Scientist: A tyrosine stands out among the aliphatic and charged residues at this site on the G domain of GTPase Obg from Dictyoglomus thermophilum. Here are the starting sequences.

Target: ADVGLVGLPNAGKSTLLSKISNANPEIAPYPFTTKTPNLGVVEREDITFTVADIPGLIEGAHENKGMGDEFLRHIERTLVLVFVIDAADLVTPPQKAYEILKKELYLYSPKLLEKPRIIAINKIDLPEAQERLPEIEKWLKNEGVPYVFISAKEGINIDKLLELMEKYVR

Binder, a 69-residue minibinder: QEERERLRARLMEIFIEYIEILEEFYEIKKEFKENPSEELRRILEEMIAEIEWLIDEIDRAYEKLMEAQ

Colleague: That tyrosine is the target's Y106, on a helix with K96, I100, K103 and L107. The site also includes loops around P9 and V91, and the binder covers it with two helices. All structures and binding effects here come from computer models, not measurements.

Scientist: Take L11I+L22F+I48T+I58L in the binder. L11 rests on target L107 and L22 on P9, while I48 grazes V91 and the binder's I58 grazes K103. Is this likely to strengthen binding?

Colleague: No, it probably weakens it greatly. No reliable complex emerges. The larger ring at 22 may crowd the P9 loop, but any of the mutations could be responsible.

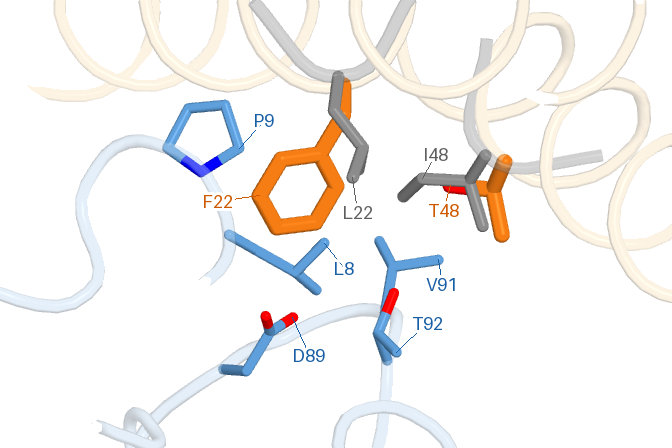
L22F and I48T near target P9 and V91, with old side chains gray, new ones orange and target residues blue. Each close-up shows one of several predicted models, with close polar atoms joined by dashes; some don't hold up in repeat predictions, and the text doesn't count them.

Scientist: How would you describe the impact of Y26H+I48A? Y26 lies against target N10 and hydrogen-bonds to D89, and I48 skims V91.

Colleague: Positive, most likely, making this the best design so far. H26 gives up the hydrogen bond but touches P9 and N10, A48 still skims V91, and binder I55 gains target T92. Smaller side chains may let the helices settle closer to the loops.

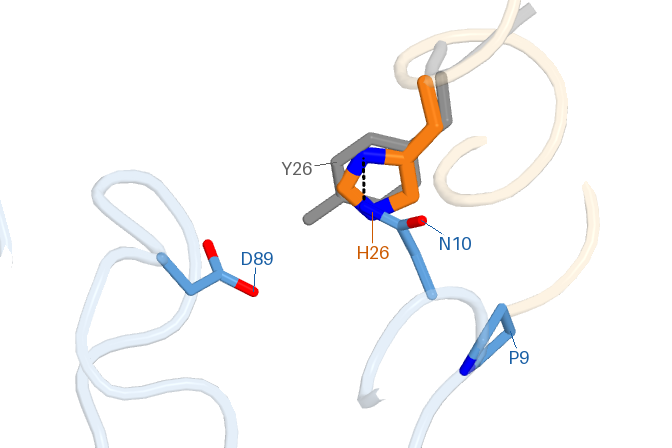
Y26H beside target P9, N10 and D89.

Scientist: Building on that, is complex formation favoured or disfavoured by R8H+E23D+F25M+A48L? R8 hydrogen-bonds to the backbone of target L107, E23 touches P9, and F25 and A48 face V91.

Colleague: Disfavoured, by prediction. Those contacts survive and L48 sits more fully on V91, but binder I16 and I19 lose target I58, and I55 loses T92. The binder may have shifted away from useful packing.

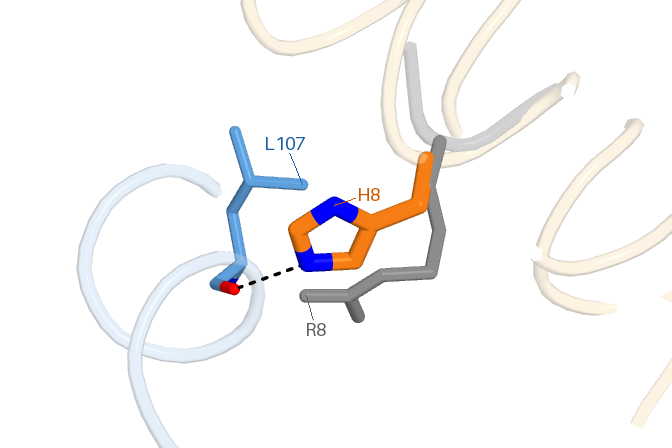
R8H beside target L107.

Scientist: Is R8M+Y18W+I55D+Q69Y likely to strengthen binding? R8 holds target L107, Y18 hydrogen-bonds to T92 and touches I100, I55 covers T92, K96 and I100, and Q69 brushes Y106.

Colleague: No, it probably weakens it severely, with no convincing bound arrangement. Burying aspartate where isoleucine covered a largely nonpolar surface is one plausible cost, and the bulk of tryptophan another.

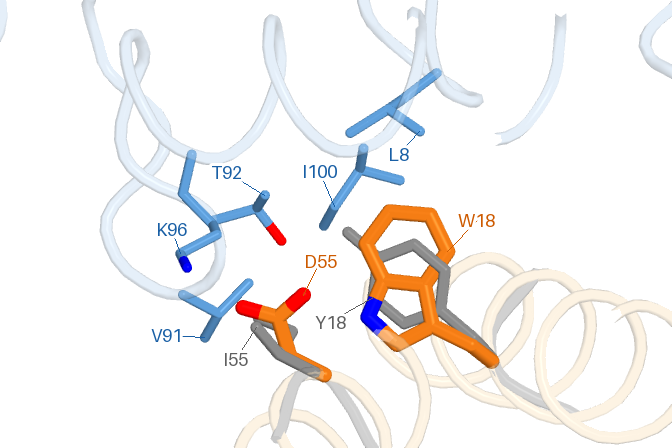
I55D and Y18W overlaid on the earlier design's pose, near target T92, K96 and I100.

Scientist: What is the impact of L11Q+A48E+I55K+D59S? L11 meets target L107, A48 is near V91, I55 lies over T92, K96 and I100, and D59 forms salt bridges with K96 and K103.

Colleague: Strongly negative, most likely. The binder finds no dependable placement. Nonpolar contacts turn polar, and a positive charge arrives beside the target's lysines just as their acidic partner disappears.

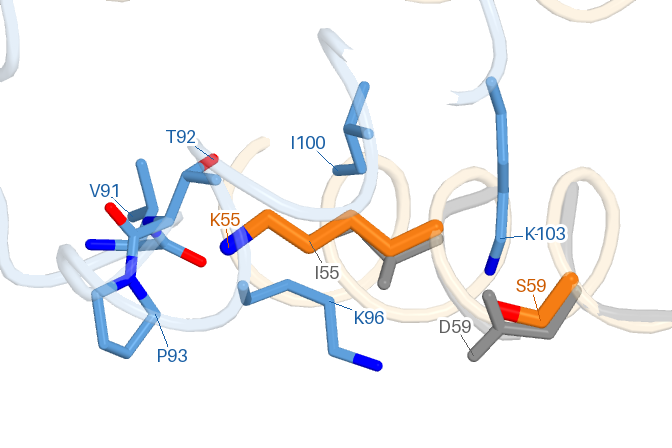
I55K and D59S overlaid on the earlier design's pose, near target K96, I100 and K103.

Scientist: Does E23F+I51F+I55M+Y62R favour the complex? E23 touches target P9, I51 touches V91, I55 spans T92, K96 and I100, and Y62 meets K103 and Y106.

Colleague: It is predicted to disfavour it heavily, leaving the docking uncertain. Positions 51 and 55 stay hydrophobic, so shape may matter there, though arginine facing K103 could also repel.

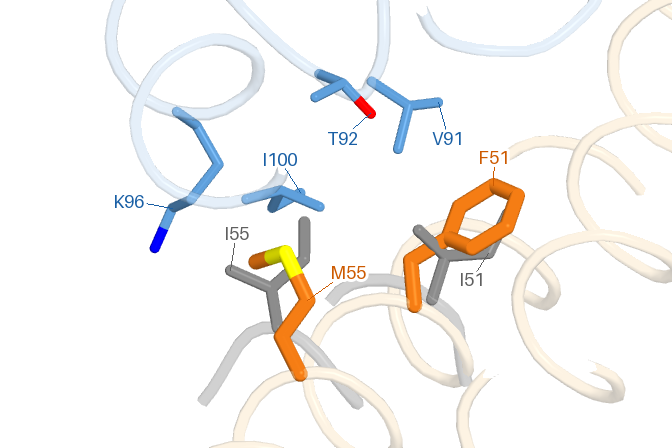
I55M and I51F near target V91, T92, K96 and I100.

Scientist: Would M12R+F15I+E23M+E31Q strengthen binding? M12 rests on target L57, F15 on I100, K103, E104 and L107, and E23 on P9. E31 has no lasting partner.

Colleague: Yes, likely, and it becomes the best design so far. I15 touches L57 and K103, R12 grazes L57 and L107, and M23 keeps P9. Binder I58 gains target I100, although Y62 loses Y106. A smaller residue at 15 may allow repacking, and methionine suits proline's nonpolar ring, but their effects cannot be separated.

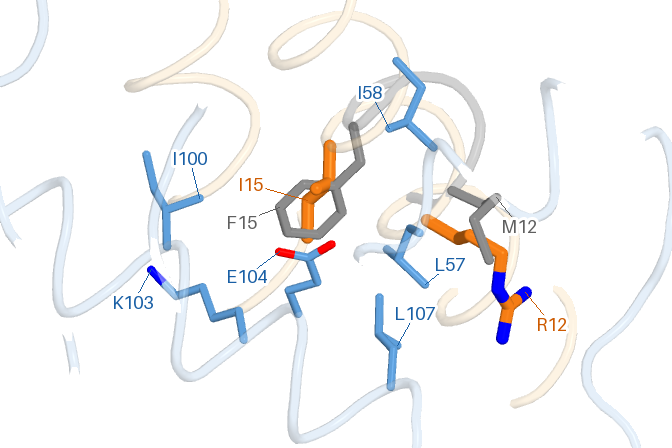
F15I and M12R among target L57, I100, K103, E104 and L107.

Scientist: From there, how would you describe I51W+I55H+D59E+Y62D? I51 contacts target V91, I55 contacts T92 and K96, D59 pairs with K96 and K103, and Y62 leans on K103.

Colleague: Very negative, most likely, with no trustworthy complex. The acids would seem to complement the lysines, but probably cannot offset reshaping so much of the second helix's contact surface.

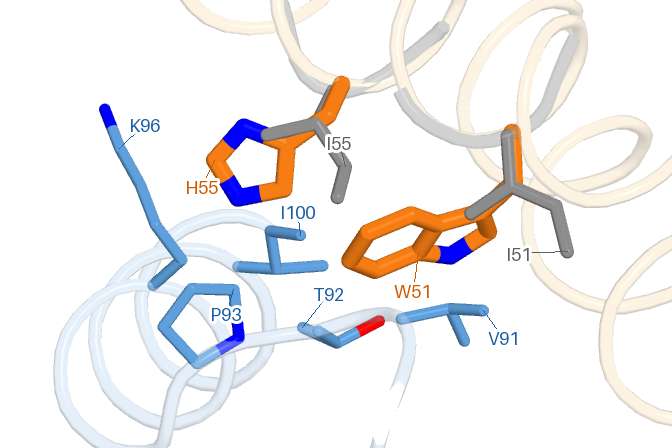
I55H and I51W overlaid on the earlier design's pose, near target V91, T92 and K96.

Scientist: Is the complex favoured or disfavoured by I15V+M23R+Y62F+M66I? I15 touches target L57 and K103, M23 touches P9, Y62 touches K103, and M66 touches Y106.

Colleague: Strongly disfavoured in the models. R23 and I66 keep their partners and F62 adds Y106, but V15 moves to target I58, and the binder's own I58 loses I100. Valine may be too short to fill the space at 15.

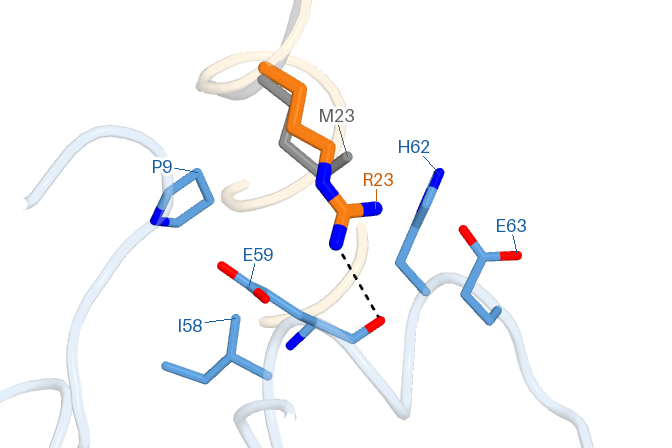
M23R near target P9, I58 and E59.

Scientist: Is Y18F+E20L likely to strengthen binding? Y18 lies on target L8 and I100 and hydrogen-bonds to T92, while E20 just reaches target I58.

Colleague: No, probably neutral, so it is not kept. F18 retains the packing without the hydrogen bond, L20 settles on target I58, and binder R12 on L57. Either the hydroxyl matters little or the new packing compensates.

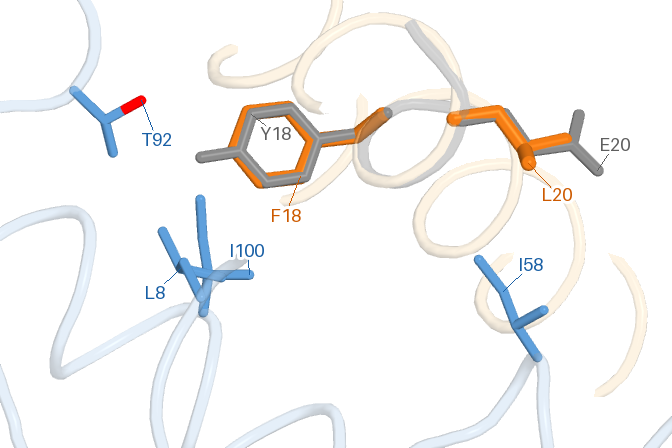
Y18F and E20L with target L8, I58, T92 and I100.

Scientist: And the impact of E20L+L22V? E20 has that light touch on target I58, and L22 now rests on L8.

Colleague: Negligible, most likely, and it is not kept either. L20 again meets target I58, V22 falls out of steady contact, and binder K29 gains L90. Small gains and losses may cancel.

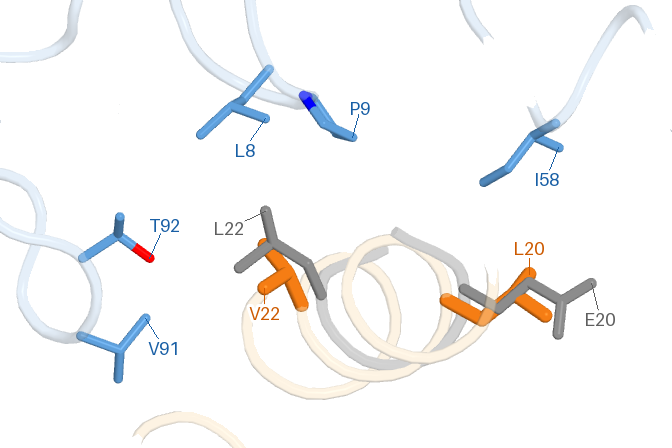
L22V and E20L near target L8, P9 and I58.

Scientist: Does R12D+F25Y favour or disfavour the complex? R12 brushes target L57 and L107, and F25 covers V91.

Colleague: It is expected to disfavour it. Y25 keeps V91 and D12 touches L107, but the aspartate sits close to target E104. Repulsion between those acids is the likeliest explanation.

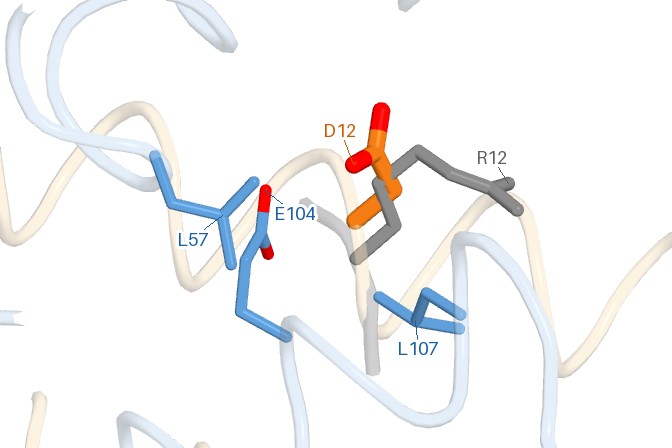
R12D near target L57, E104 and L107.

Scientist: Might R8S+I16V+E20H+Y62M strengthen binding? R8 packs against target L107 and bonds to its backbone, I16 touches A61, E20 skims target I58, and Y62 meets K103.

Colleague: No, it probably weakens it. S8 loses the hydrogen bond and scarcely reaches L107, while H20 has no steady partner. V16 moves to target I58 and M62 adds Y106, apparently without making up for the looser grip on L107.

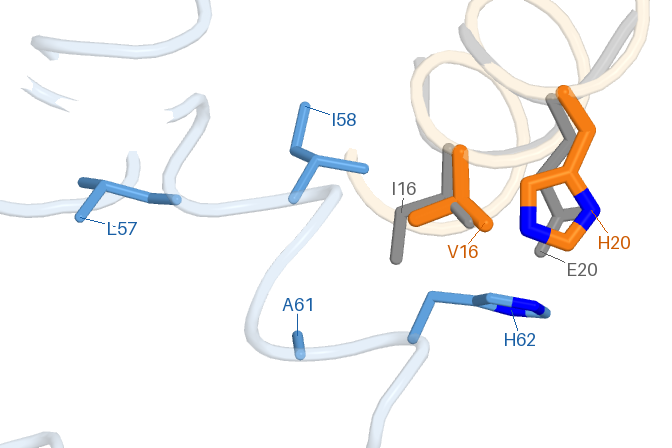
I16V and E20H near target L57, I58 and A61.

Scientist: How would you describe R12N+I51L+I55L+Y62A? R12 grazes target L57 and L107, I51 sits on V91, I55 on T92 and K96, and Y62 on K103.

Colleague: Sharply negative, most likely, with no well-defined binding mode. Leucine branches differently from isoleucine and may fit poorly, but removing the ring at 62 could matter as much.

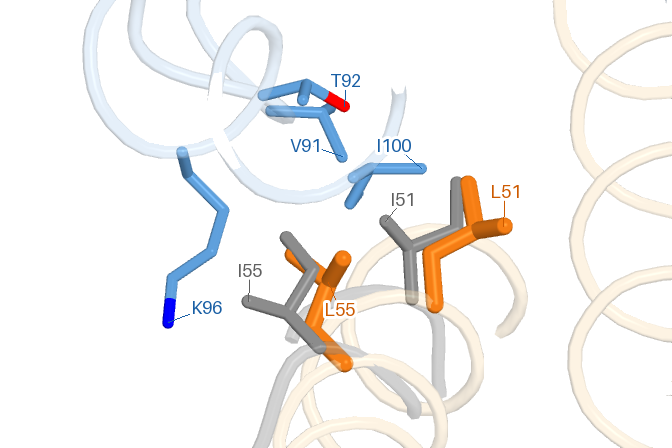
I55L and I51L near target V91, T92 and K96.

Scientist: Is complex formation favoured by R12A+I19H+F25Y+D59N? R12 is near target L57 and L107, I19 touches P9 and I58, F25 covers V91, and D59 bridges K96 and K103.

Colleague: Neither favoured nor disfavoured, by prediction, so the best design so far stands. A12 meets target H62, Y25 keeps V91, H19 hydrogen-bonds to E104 and N59 to K103. These bonds may offset the lost salt bridges and lost packing on target I58, K96 and I100.

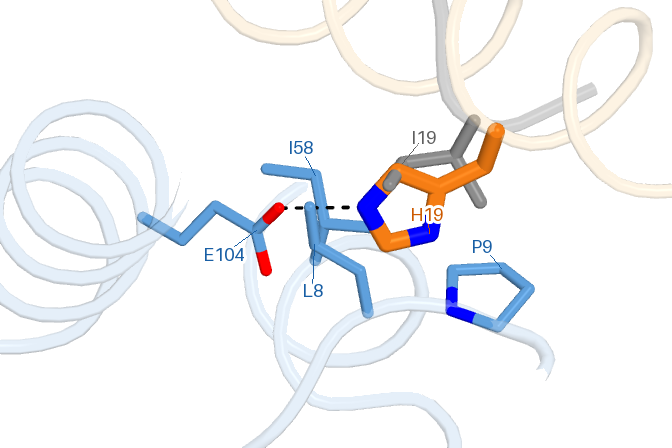
I19H near target P9, I58 and E104.

Scientist: Is I15Q+I55H likely to strengthen binding? I15 lies against target L57 and K103, and I55 against T92 and K96.

Colleague: No, it probably weakens it drastically, and no credible complex forms. Each helix trades an isoleucine for a polar group, which is costly to bury without a hydrogen-bond partner.

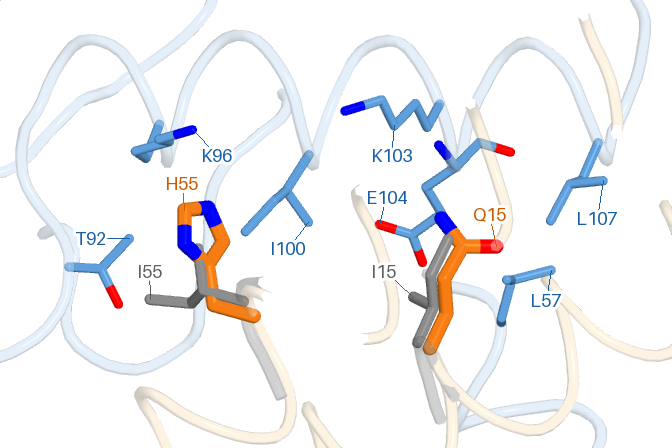
I55H and I15Q overlaid on the earlier design's pose, near target L57, T92, K96 and K103.

Scientist: What impact does L11F+Y62F have? L11 rests on target L107, and Y62 on K103.

Colleague: Negative, most likely. F11 adds K103 and F62 adds Y106, but binder Q69 loses a hydrogen bond to Y106. The rings may crowd each other around K103, so extra contact need not mean a better fit.

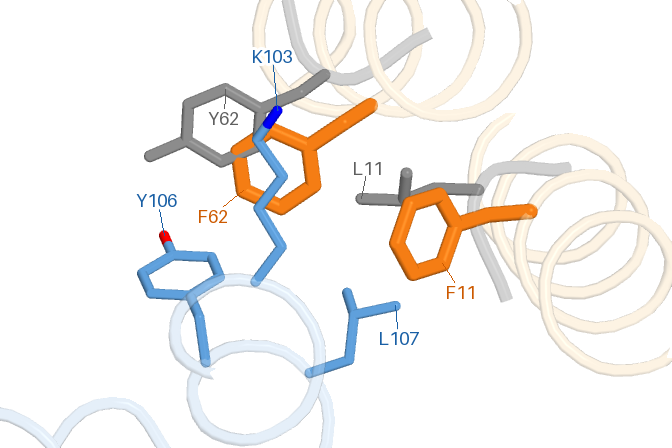
Y62F and L11F around target K103, Y106 and L107.

Scientist: Is the complex favoured or disfavoured by I14T+K29Q+E52A+Y62F? I14 and E52 have no regular target partner, K29 grazes L90, and Y62 leans on K103.

Colleague: Favoured, the models suggest, giving a new best design so far. F62 touches K103 and Y106, while the other positions gain nothing. Aromatic packing may help, but Y62F also appears in mutants that fare worse, so the contacts do not fully explain the gain.

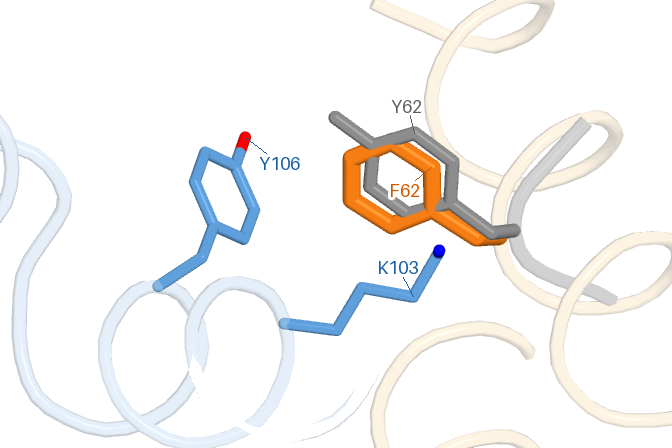
Y62F beside target K103 and Y106.

Scientist: On that design, would R12Y+L22H+I51Q+D59W strengthen binding? R12 touches target L57, L22 touches L8, and I51 touches V91. D59 pairs with K96 and K103, close to the like-charged E99.

Colleague: No, it probably weakens it greatly. Y12 adds L107, H22 hydrogen-bonds to the P9 backbone, binder H26 bonds to N10, and Q51 keeps V91. However, W59 spreads over K96, E99, I100 and K103 without salt bridges, and binder I55 loses K96. Tryptophan may intrude on that packing, while glutamine is a poor partner for valine.

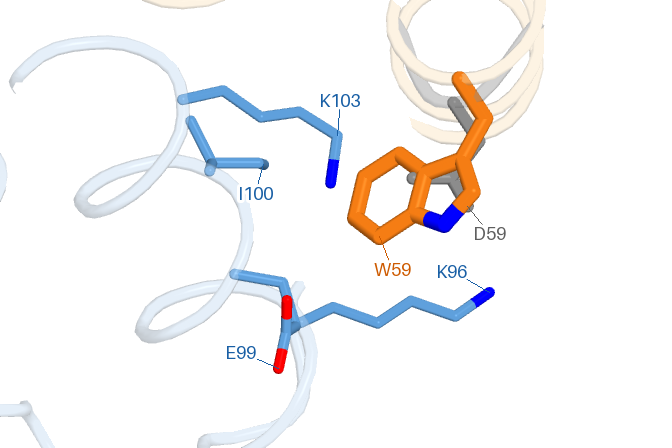
D59W among target K96, E99, I100 and K103.

Scientist: Which design comes out best overall?

Colleague: The one combining Y26H+I48A, M12R+F15I+E23M+E31Q and I14T+K29Q+E52A+Y62F. It is predicted to bind far better than the start, with a confidently modelled interface.

Final binder: QEERERLRARLRETIIEYIEILMEFHEIQKQFKENPSEELRRILEEMAAEIAWLIDEIDRAFEKLMEAQ

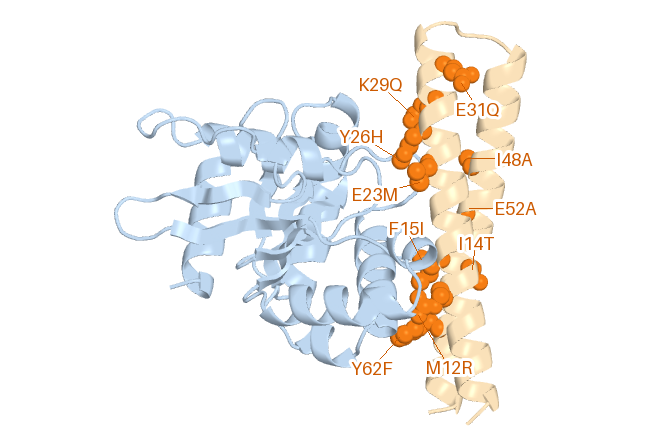
The final complex, with the target pale blue, the binder pale orange and side chains that differ from the start as orange spheres.

Scientist: So what does this target want from a binder?

Colleague: The predictions favour a closely fitted, mostly hydrophobic face. On the first helix, that means R8 and L11 against target L107, isoleucines at 15, 16 and 19 around target L57 and I58, M23 on P9, and H26 by N10. Rings at 18 and 25 cover target I100 and V91, with the hydroxyl apparently optional.

On the second helix, they favour I51 on target V91 and I55 on T92 and K96. Every mutant altering either is predicted to be far worse, though neither is ever changed alone. Position 59 suits aspartate, or perhaps asparagine, facing the target's lysines, and F62, L65 and M66 surround Y106.

The predictions argue against an acid at 12 near target E104, polar residues at 15, 51 or 55, and large rings at 11 or 59.